Shaping a nanobody against Mycoplasmopsis acyl carrier protein

One serine sets acyl carrier protein apart: lying in an Asp-Ser-Leu motif, it normally holds the arm that carries growing fatty acids. Our target is the Mycoplasmopsis version, and the site is a largely helical, acid-rich surface that includes this serine. Every structure and every shift in binding described here comes from a computational prediction, and none is measured.

The target sequence is: MDRNKIKDIVVARLEKISKKKITPESSLEELKIDSLSLAELIYETELEFKIRIEDEALLKIKTVNNVIDTILNAKKN

The starting nanobody is: QVQLQESGGGLVQAGGSLRLSCAASGNTLSLLIVGWYRQAPGKEREFVAAIDWSGNTRYADSVKGRFTISRDNAKNTVYLQMNSLKPEDTAVYYCASGLGRYWGQGTQVTVSS

Modelled complex:
């Protein structure tokens, strides 16, 4: 998977949720992006890219870069 | 694997209350996010409420102010307190984890007028 493509998708989806401009360094807590919205984005991404992301990975996500890296490093289904 | 079992459904008069429970067994680390959904006869399953590991909640507009989702992590259980019930709340209620990856068998709630 292409990191820049994943970044663009993640940023666009999170900007839609937060209604704020986002960079890869942005903190989800500061953007007030709640874990329910994050989990929904991740499970949509699992379906779209045919990957599996373990639920405990959600606990480790603090920034937009963490979201991107989690998707890139996920096991293929 | 997580196994989910709903309970607490039944018949209740309009204006009444019920408390649904969703008990989990197996790998409860998968209970990071738990939701309640419902399906009335002839309708699509619809979202009711969800709760995450920190206690943040989300509700469908049709139930805001009447339903409260909560969790007791020591008991691996999520609750749906349903107050001010209406006939249109009649449905089979399902709990789900992983945004629909794991589902319970459902519990019937019937609200009579």
């Amino acid at each position: 998977m292409d990191r820049n493509k994943i970044k663009d998708i993640v940023v666009a989806r999170l900007e839609k949720i937060s209604k704020k401009k986002i960079t890869p360094e942005s903190s989800l807590e500061e953007l007030k992006i709640d874990s329910l919205s994050l989990a929904e984005l991740i499970y949509e991404t699992e379906l779209e890219f045919k990957i599996r992301i373990e639920d405990e990975a959600l606990l480790k996500i603090k920034t937009v870069n963490n979201v991107i890296d989690t998707i890139l490093n996920a096991k293929k289904n | 694997q997580v196994q989910l079992q709903e309970s607490g459904g039944g018949l209740v008069q309009a204006g009444g209350s019920l408390r649904l429970s969703c008990a989990a067994s197996g790998n409860t680390l998968s209970l990071l996010i738990v939701g309640w959904y419902r399906q009335a006869p002839g309708k699509e399953r619809e979202f009711v409420a969800a709760i995450d590991w920190s206690g943040n909640t989300r509700y469908a507009d049709s139930v805001k102010g009447r339903f409260t989702i909560s969790r007791d992590n020591a008991k691996n259980t999520v609750y749906l307190q349903m107050n001010s019930l209406k006939p249109e709340d009649t449905a089979v209620y399902y709990c789900a984890s992983g945004l629909g990856r794991y589902w319970g068998q459902g519990t019937q709630v019937t609200v009579s007028s």

Residues are numbered sequentially along each chain, without an antibody numbering scheme. All changes are in the nanobody, whose binding loops are CDR1, CDR2 and CDR3. Each mutant is made from the best design so far and compared with it.

1. The first mutant changes isoleucine 33 to glutamine in CDR1, and predicted affinity is lower. Ile33 rests against the target's Leu36, whereas the mutant cannot be placed reliably on the target. A polar amide is probably a poor partner for that leucine. The starting design stays.

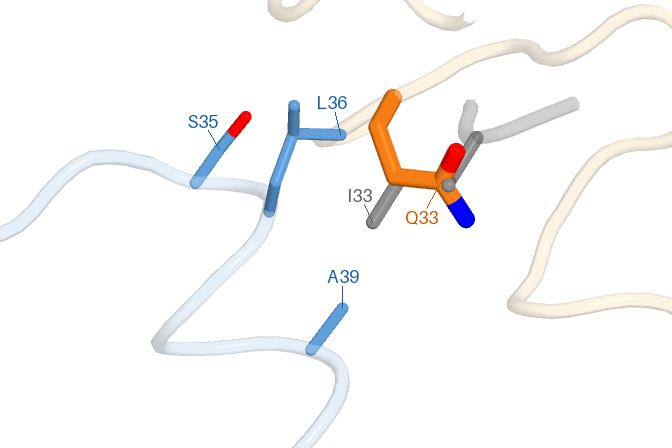
Isoleucine 33 to glutamine near target Ser35, Leu36 and Ala39, with the old side chain gray, the new one orange and target residues blue. Each close-up shows one of several predicted models, with close polar atoms joined by dashes; the discussion ignores those that don't recur across predictions.

2. Changing arginine 101 to threonine in CDR3 is predicted to boost binding greatly. The arginine forms salt bridges with target Glu46 and Asp55, but also lies against the positive Arg52. Threonine sits against target Glu54 and Asp55, hydrogen-bonding to both the side chain and backbone of Asp55. The binder's Ser97 now bonds to that aspartate too, and its Ser30 meets target Glu56. A shorter, neutral residue seems to relieve repulsion and let the loop settle closer. This becomes the best design so far.

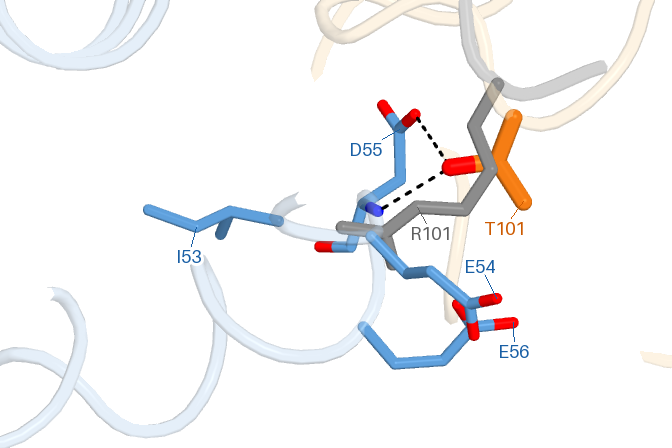
Arginine 101 to threonine by target Glu54, Asp55 and Glu56, with the old binder laid onto the new pose.

3. With isoleucine 51 to phenylalanine in CDR2 and tyrosine 102 to asparagine in CDR3, predicted affinity falls sharply. Ile51 only grazes target Leu36, while Tyr102 leans on target Glu56 and hydrogen-bonds to it. No dependable pose emerges, so crowding at 51 and lost reach at 102 remain possibilities. Neither change is kept.

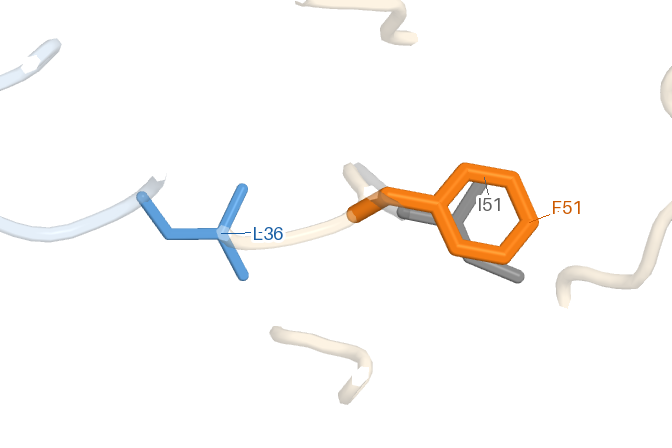
Isoleucine 51 to phenylalanine near target Leu36, laid onto the earlier design's pose.

4. This mutant combines threonine 28 to serine in CDR1 with threonine 101 to arginine, and comes out far behind in the prediction. Position 28 has no lasting target contact either way. Arg101 recovers its salt bridges, but gives up threonine's hydrogen bonds and returns beside target Arg52. Given mutant 2, the arginine is the likely cause. Both changes are dropped.

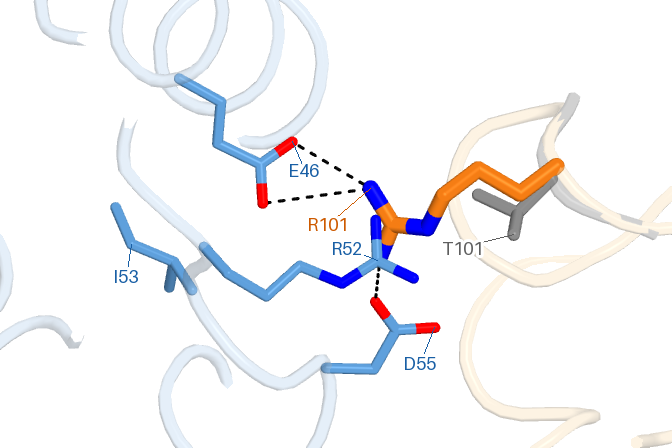
Threonine 101 to arginine among target Glu46, Arg52 and Asp55, with the old binder laid onto the new pose.

5. Leucine 32 to phenylalanine in CDR1, with aspartate 52 to asparagine in CDR2, is predicted to diminish binding greatly. Leu32 contacts target Ser35 and Leu58, and Asp52 hydrogen-bonds to that same serine. The mutant's placement is uncertain. The ring may be too bulky, or the amide a weaker acceptor than the carboxylate. The pair is discarded.

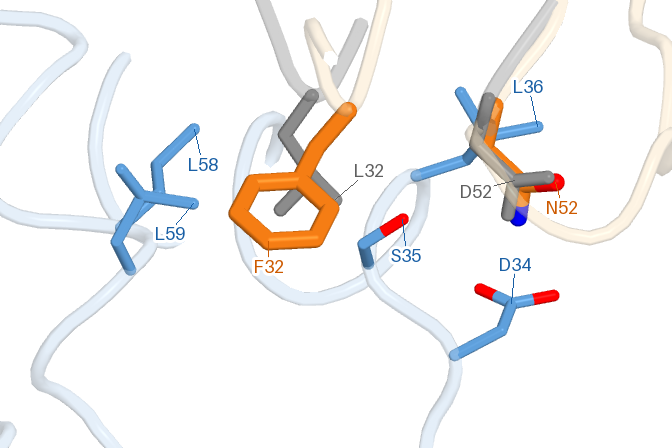
Leucine 32 to phenylalanine and aspartate 52 to asparagine around target Ser35, Leu36 and Leu58, laid onto the earlier pose.

6. After asparagine 56 to arginine in CDR2 and glycine 100 to arginine in CDR3, predicted affinity rises. Arg56 lies against target Asp34 and Leu36, which the asparagine only brushes. Gly100 offers a backbone hydrogen bond to target Asp55; Arg100 instead pairs with Glu40 and rests on Tyr43. The binder's Leu99 also reaches that tyrosine, although its Arg58 loses the bridge to Glu40. Positive charge plausibly suits these acidic patches, but the credit cannot be divided. Both arginines are carried forward.

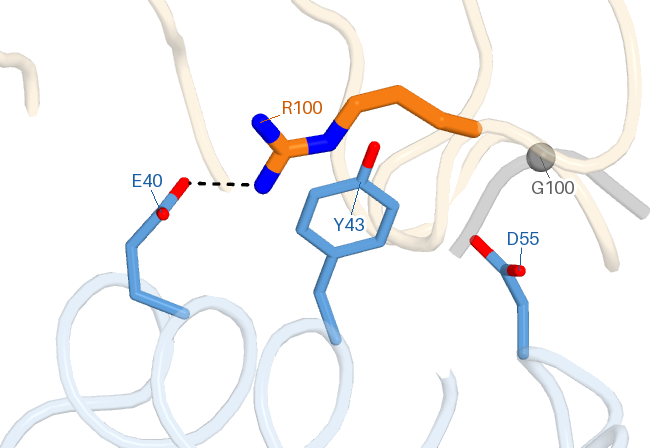
Glycine 100 to arginine beside target Glu40, Tyr43 and Asp55.

7. Predicted affinity is far lower with leucine 99 to arginine in CDR3 and arginine 100 to phenylalanine. Leu99 fills a mostly hydrophobic hollow lined by target Ala39, Ile42, Tyr43 and Ile53, and Arg100 pairs with target Glu40. The mutant has no trustworthy pose. Burying a charge and removing a salt bridge could each be costly, and neither change stays.

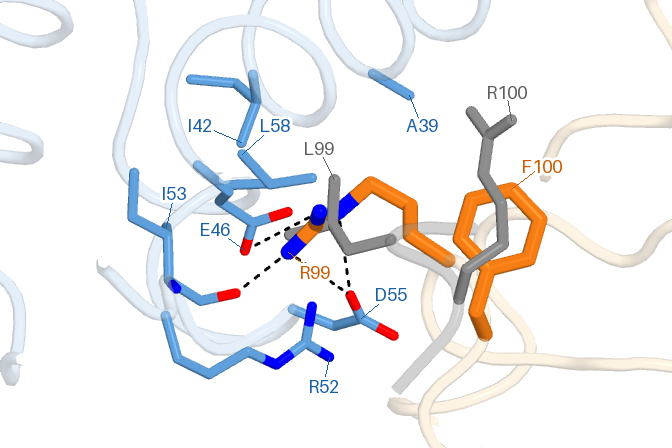
Leucine 99 to arginine and arginine 100 to phenylalanine near target Ala39, Ile42 and Ile53.

8. Changing leucine 32 to isoleucine leaves predicted affinity about the same. Both side chains touch target Leu59, and isoleucine adds Asp55, while the binder's Leu99 gains target Leu58. The position apparently accepts either shape, and extra contacts need not bring a gain. Leucine remains.

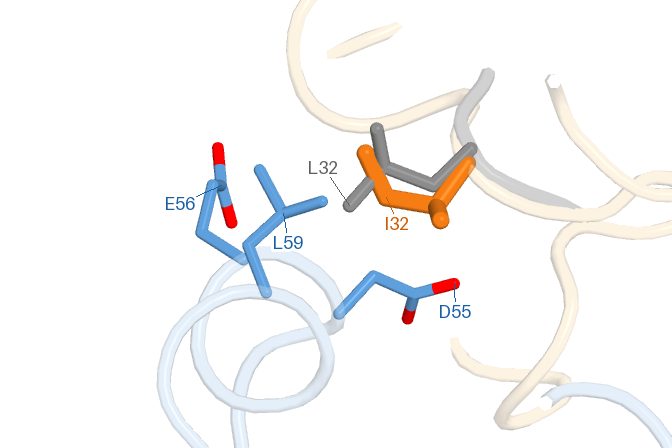
Leucine 32 to isoleucine by target Asp55, Glu56 and Leu59.

9. A mutant with glycine 98 to aspartate and tyrosine 102 to phenylalanine, both in CDR3, comes out well behind in the prediction. The Gly98 backbone hydrogen-bonds to target Asp55, and Tyr102 skims target Glu54. No convincing pose results. An acid so close to Asp55 would probably be repelled, though the missing hydroxyl may also matter. Both are left behind.

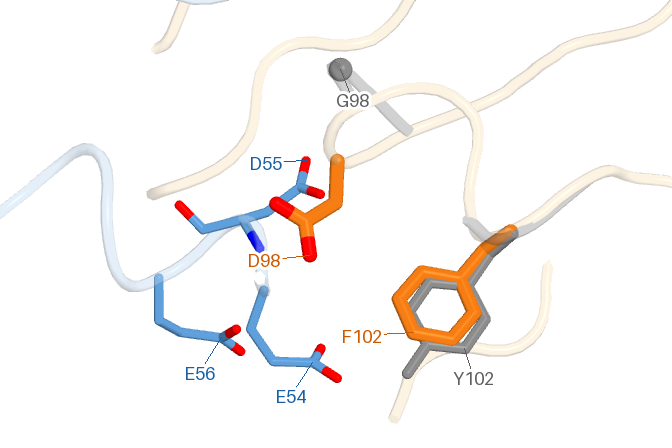
Glycine 98 to aspartate and tyrosine 102 to phenylalanine near target Glu54, Asp55 and Glu56, laid onto the earlier pose.

10. With leucine 99 to isoleucine and arginine 100 to histidine, predicted affinity falls steeply. Ile99 stays in the hollow and keeps its backbone hydrogen bond, but trades packing with target Ala39 and Asp55 for Leu58. His100 still touches target Tyr43, yet lacks the salt bridge to Glu40, as might be expected of a shorter, mostly neutral residue. The binder's Ser30 also loses a hydrogen bond to target Glu56. Neither change is adopted.

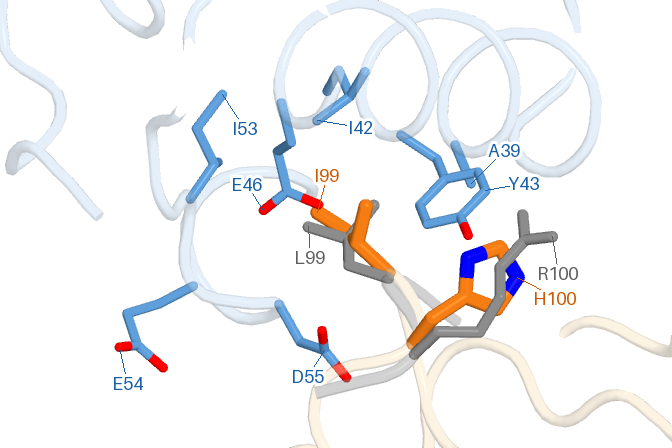
Leucine 99 to isoleucine and arginine 100 to histidine near target Ala39, Ile42 and Tyr43.

11. Leucine 32 to arginine together with threonine 101 to serine is predicted to diminish binding severely. Leu32 sits against target Leu59, while Thr101 now only lightly touches target Ile53 and Asp55. The mutant's position is unresolved. A charge may suit Leu59 poorly, or threonine's methyl group may help shape CDR3. The best design so far stands.

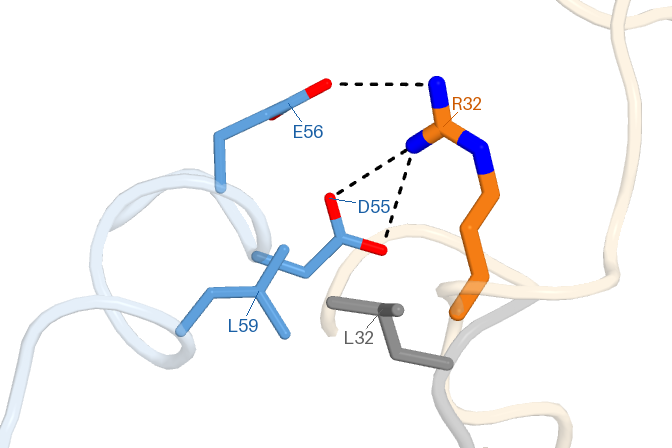
Leucine 32 to arginine near target Asp55, Glu56 and Leu59.

12. Arginine 100 to proline, on its own, makes predicted affinity much lower. Proline keeps contact with target Tyr43 but cannot pair with Glu40, and the binder's Arg58 regaining that bridge does not compensate. The neighbouring Leu99 slips off Tyr43, so a constrained backbone may add to the cost of the lost charge. Arg100 stays.

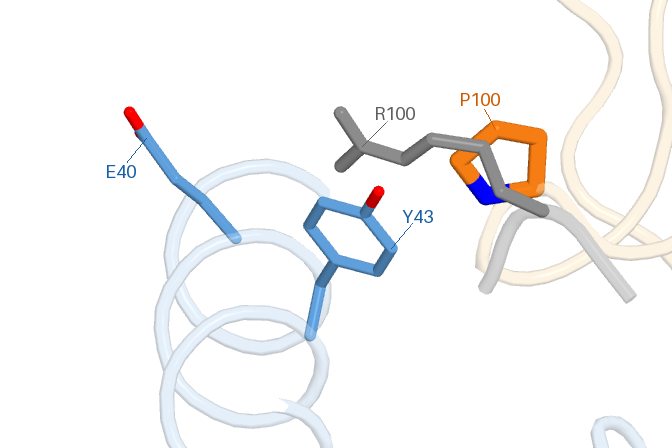
Arginine 100 to proline beside target Glu40 and Tyr43.

13. Next come arginine 58 to lysine in CDR2 and arginine 100 to isoleucine, and the mutant finishes far behind in the prediction. Arg58 bridges to target Asp34, lies on Leu36 and hydrogen-bonds to Ser37. There is no reliable new pose. Lysine may struggle to serve all three partners, and isoleucine cannot pair with target Glu40. Both arginines remain.

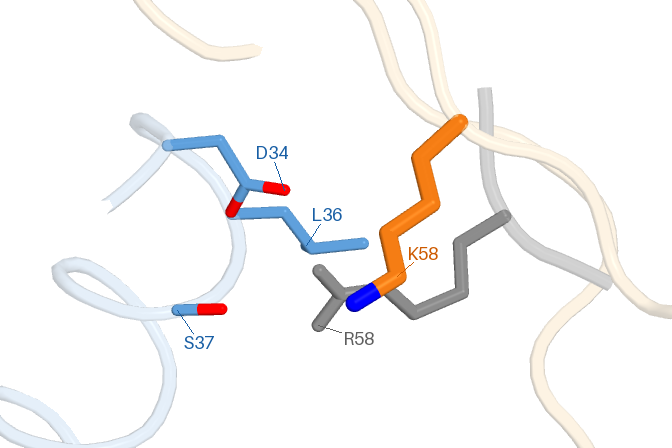
Arginine 58 to lysine by target Asp34, Leu36 and Ser37.

14. Predicted affinity falls a long way with aspartate 52 to glutamate and threonine 101 to isoleucine. Asp52 hydrogen-bonds to target Ser35 and nestles against Leu36, while Thr101 borders target Asp55. The mutant finds no settled placement. Glutamate may overshoot the serine, and isoleucine offers the aspartate no hydroxyl. Neither is retained.

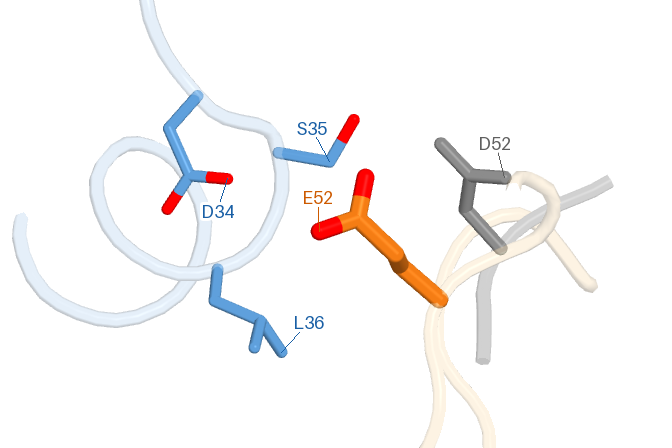
Aspartate 52 to glutamate near target Asp34, Ser35 and Leu36.

15. For leucine 29 to phenylalanine in CDR1 with leucine 99 to isoleucine, predicted affinity is lower. Leu29 grazes target Glu56, and phenylalanine makes no lasting contact. Ile99 reaches target Glu46, Glu54 and Leu58, but loses Tyr43 and the backbone hydrogen bond to Asp55. With mutant 10, this hints that leucine fits better, though isoleucine is never tested alone. Both leucines stay.

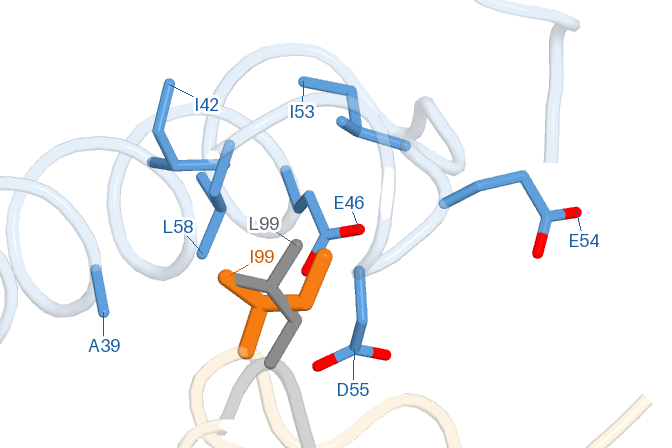
Leucine 99 to isoleucine among target Ala39, Ile42, Ile53 and Leu58.

16. Leucine 31 to asparagine in CDR1, with serine 54 to aspartate in CDR2, comes out ahead in the prediction. Leu31 has no steady partner, but Asn31 settles against target Leu59. The binder's Leu32 shifts from Leu59 to target Asp55 and Glu56, and its Trp53 gains target Leu58. Position 54 makes no regular contact before or after. The rearranged packing may explain the gain, though neither change is isolated. Both are carried forward.

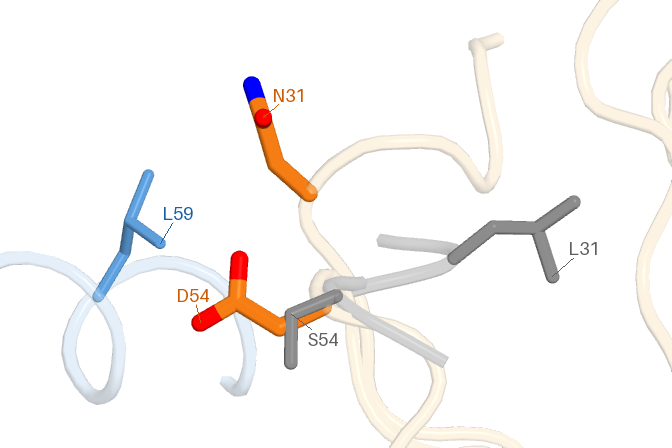
Leucine 31 to asparagine and serine 54 to aspartate, with target Leu59 and the old binder laid onto the new pose.

17. Alanine 50 to serine in CDR2 and tyrosine 102 to phenylalanine are together predicted to diminish binding greatly. Position 50 skims target Leu36 either way. Tyr102 brushes target Glu54, Asp55 and Glu56, whereas phenylalanine brushes Arg52 and Asp55. Such faint contacts do not explain so large a loss. Both changes are dropped.

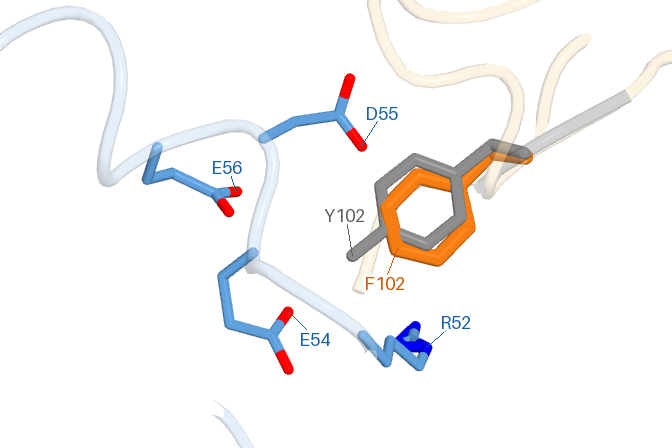
Tyrosine 102 to phenylalanine near target Arg52, Glu54, Asp55 and Glu56.

18. With serine 97 to alanine in CDR3 and leucine 99 to phenylalanine, predicted affinity is far lower. Ser97 hydrogen-bonds to target Asp55, and Leu99 occupies the hollow around target Ile42 and Ile53. No credible pose appears. Alanine lacks the hydroxyl, and phenylalanine may overfill the space. The best design so far is unchanged.

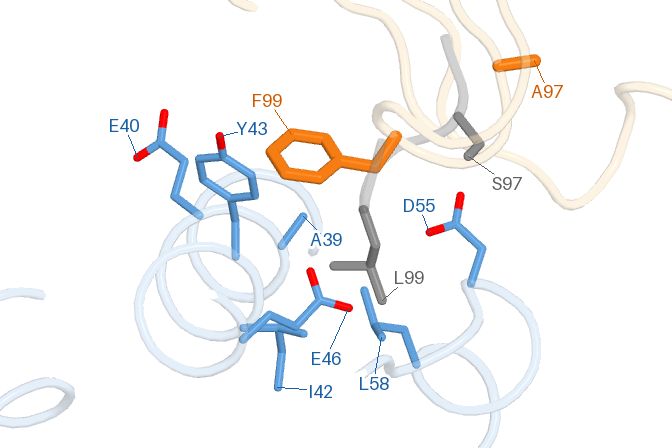
Serine 97 to alanine and leucine 99 to phenylalanine near target Ile42, Tyr43 and Asp55.

19. Changing isoleucine 33 to proline and arginine 100 to asparagine makes predicted affinity fall sharply. Ile33 touches target Ser35 and Leu36, and Arg100 spans target Glu40 and Tyr43. The mutant cannot be positioned with confidence. Proline may distort the backbone, while asparagine supplies no charge. Neither is kept.

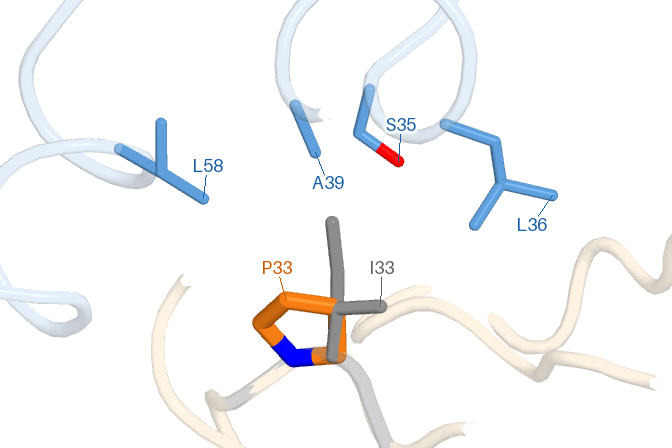
Isoleucine 33 to proline near target Ser35 and Leu36, laid onto the earlier pose.

The best design overall is mutant 16, carrying Asn31, Asp54, Arg56, Arg100 and Thr101. Its interface is modelled with confidence, and its predicted affinity is far higher than that of the start.

The final sequence is: QVQLQESGGGLVQAGGSLRLSCAASGNTLSNLIVGWYRQAPGKEREFVAAIDWDGRTRYADSVKGRFTISRDNAKNTVYLQMNSLKPEDTAVYYCASGLRTYWGQGTQVTVSS

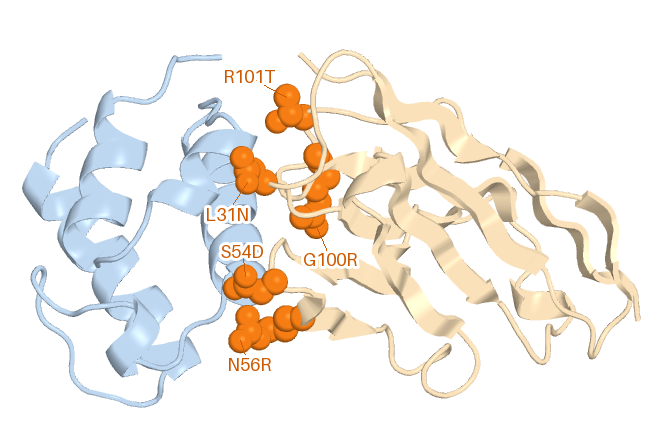
The final complex, with the target pale blue, the binder pale orange and side chains that differ from the start as orange spheres.

The predictions favor a binder that surrounds target Asp55 with small, neutral hydrogen-bonding partners: Ser97, Thr101 and the backbones of Gly98 and Leu99. The side chain of Leu99 fills the hollow between target Ala39, Ile42, Tyr43, Ile53 and Leu58. Arginines suit the nearby acids, with the binder's Arg100 at target Glu40 and its Arg56 and Arg58 at target Asp34. Around target Ser35 and Leu36, the favored binder residues are a hydrophobic Ile33 and a short hydrogen-bond acceptor, Asp52. Its Asn31 and Trp53 cover target Leu59, and position 32 takes leucine or isoleucine.

The clearest things to avoid in the binder, as predicted from single changes, are arginine at 101 beside target Arg52, proline at 100 and glutamine at 33. Paired changes argue more tentatively against charge or bulk at 32 and 99, an acid at 98, and replacing Asp52, Arg58 or Tyr102. Even on this acidic surface, positive charge appears to help where it can reach an acid without crowding another positive group.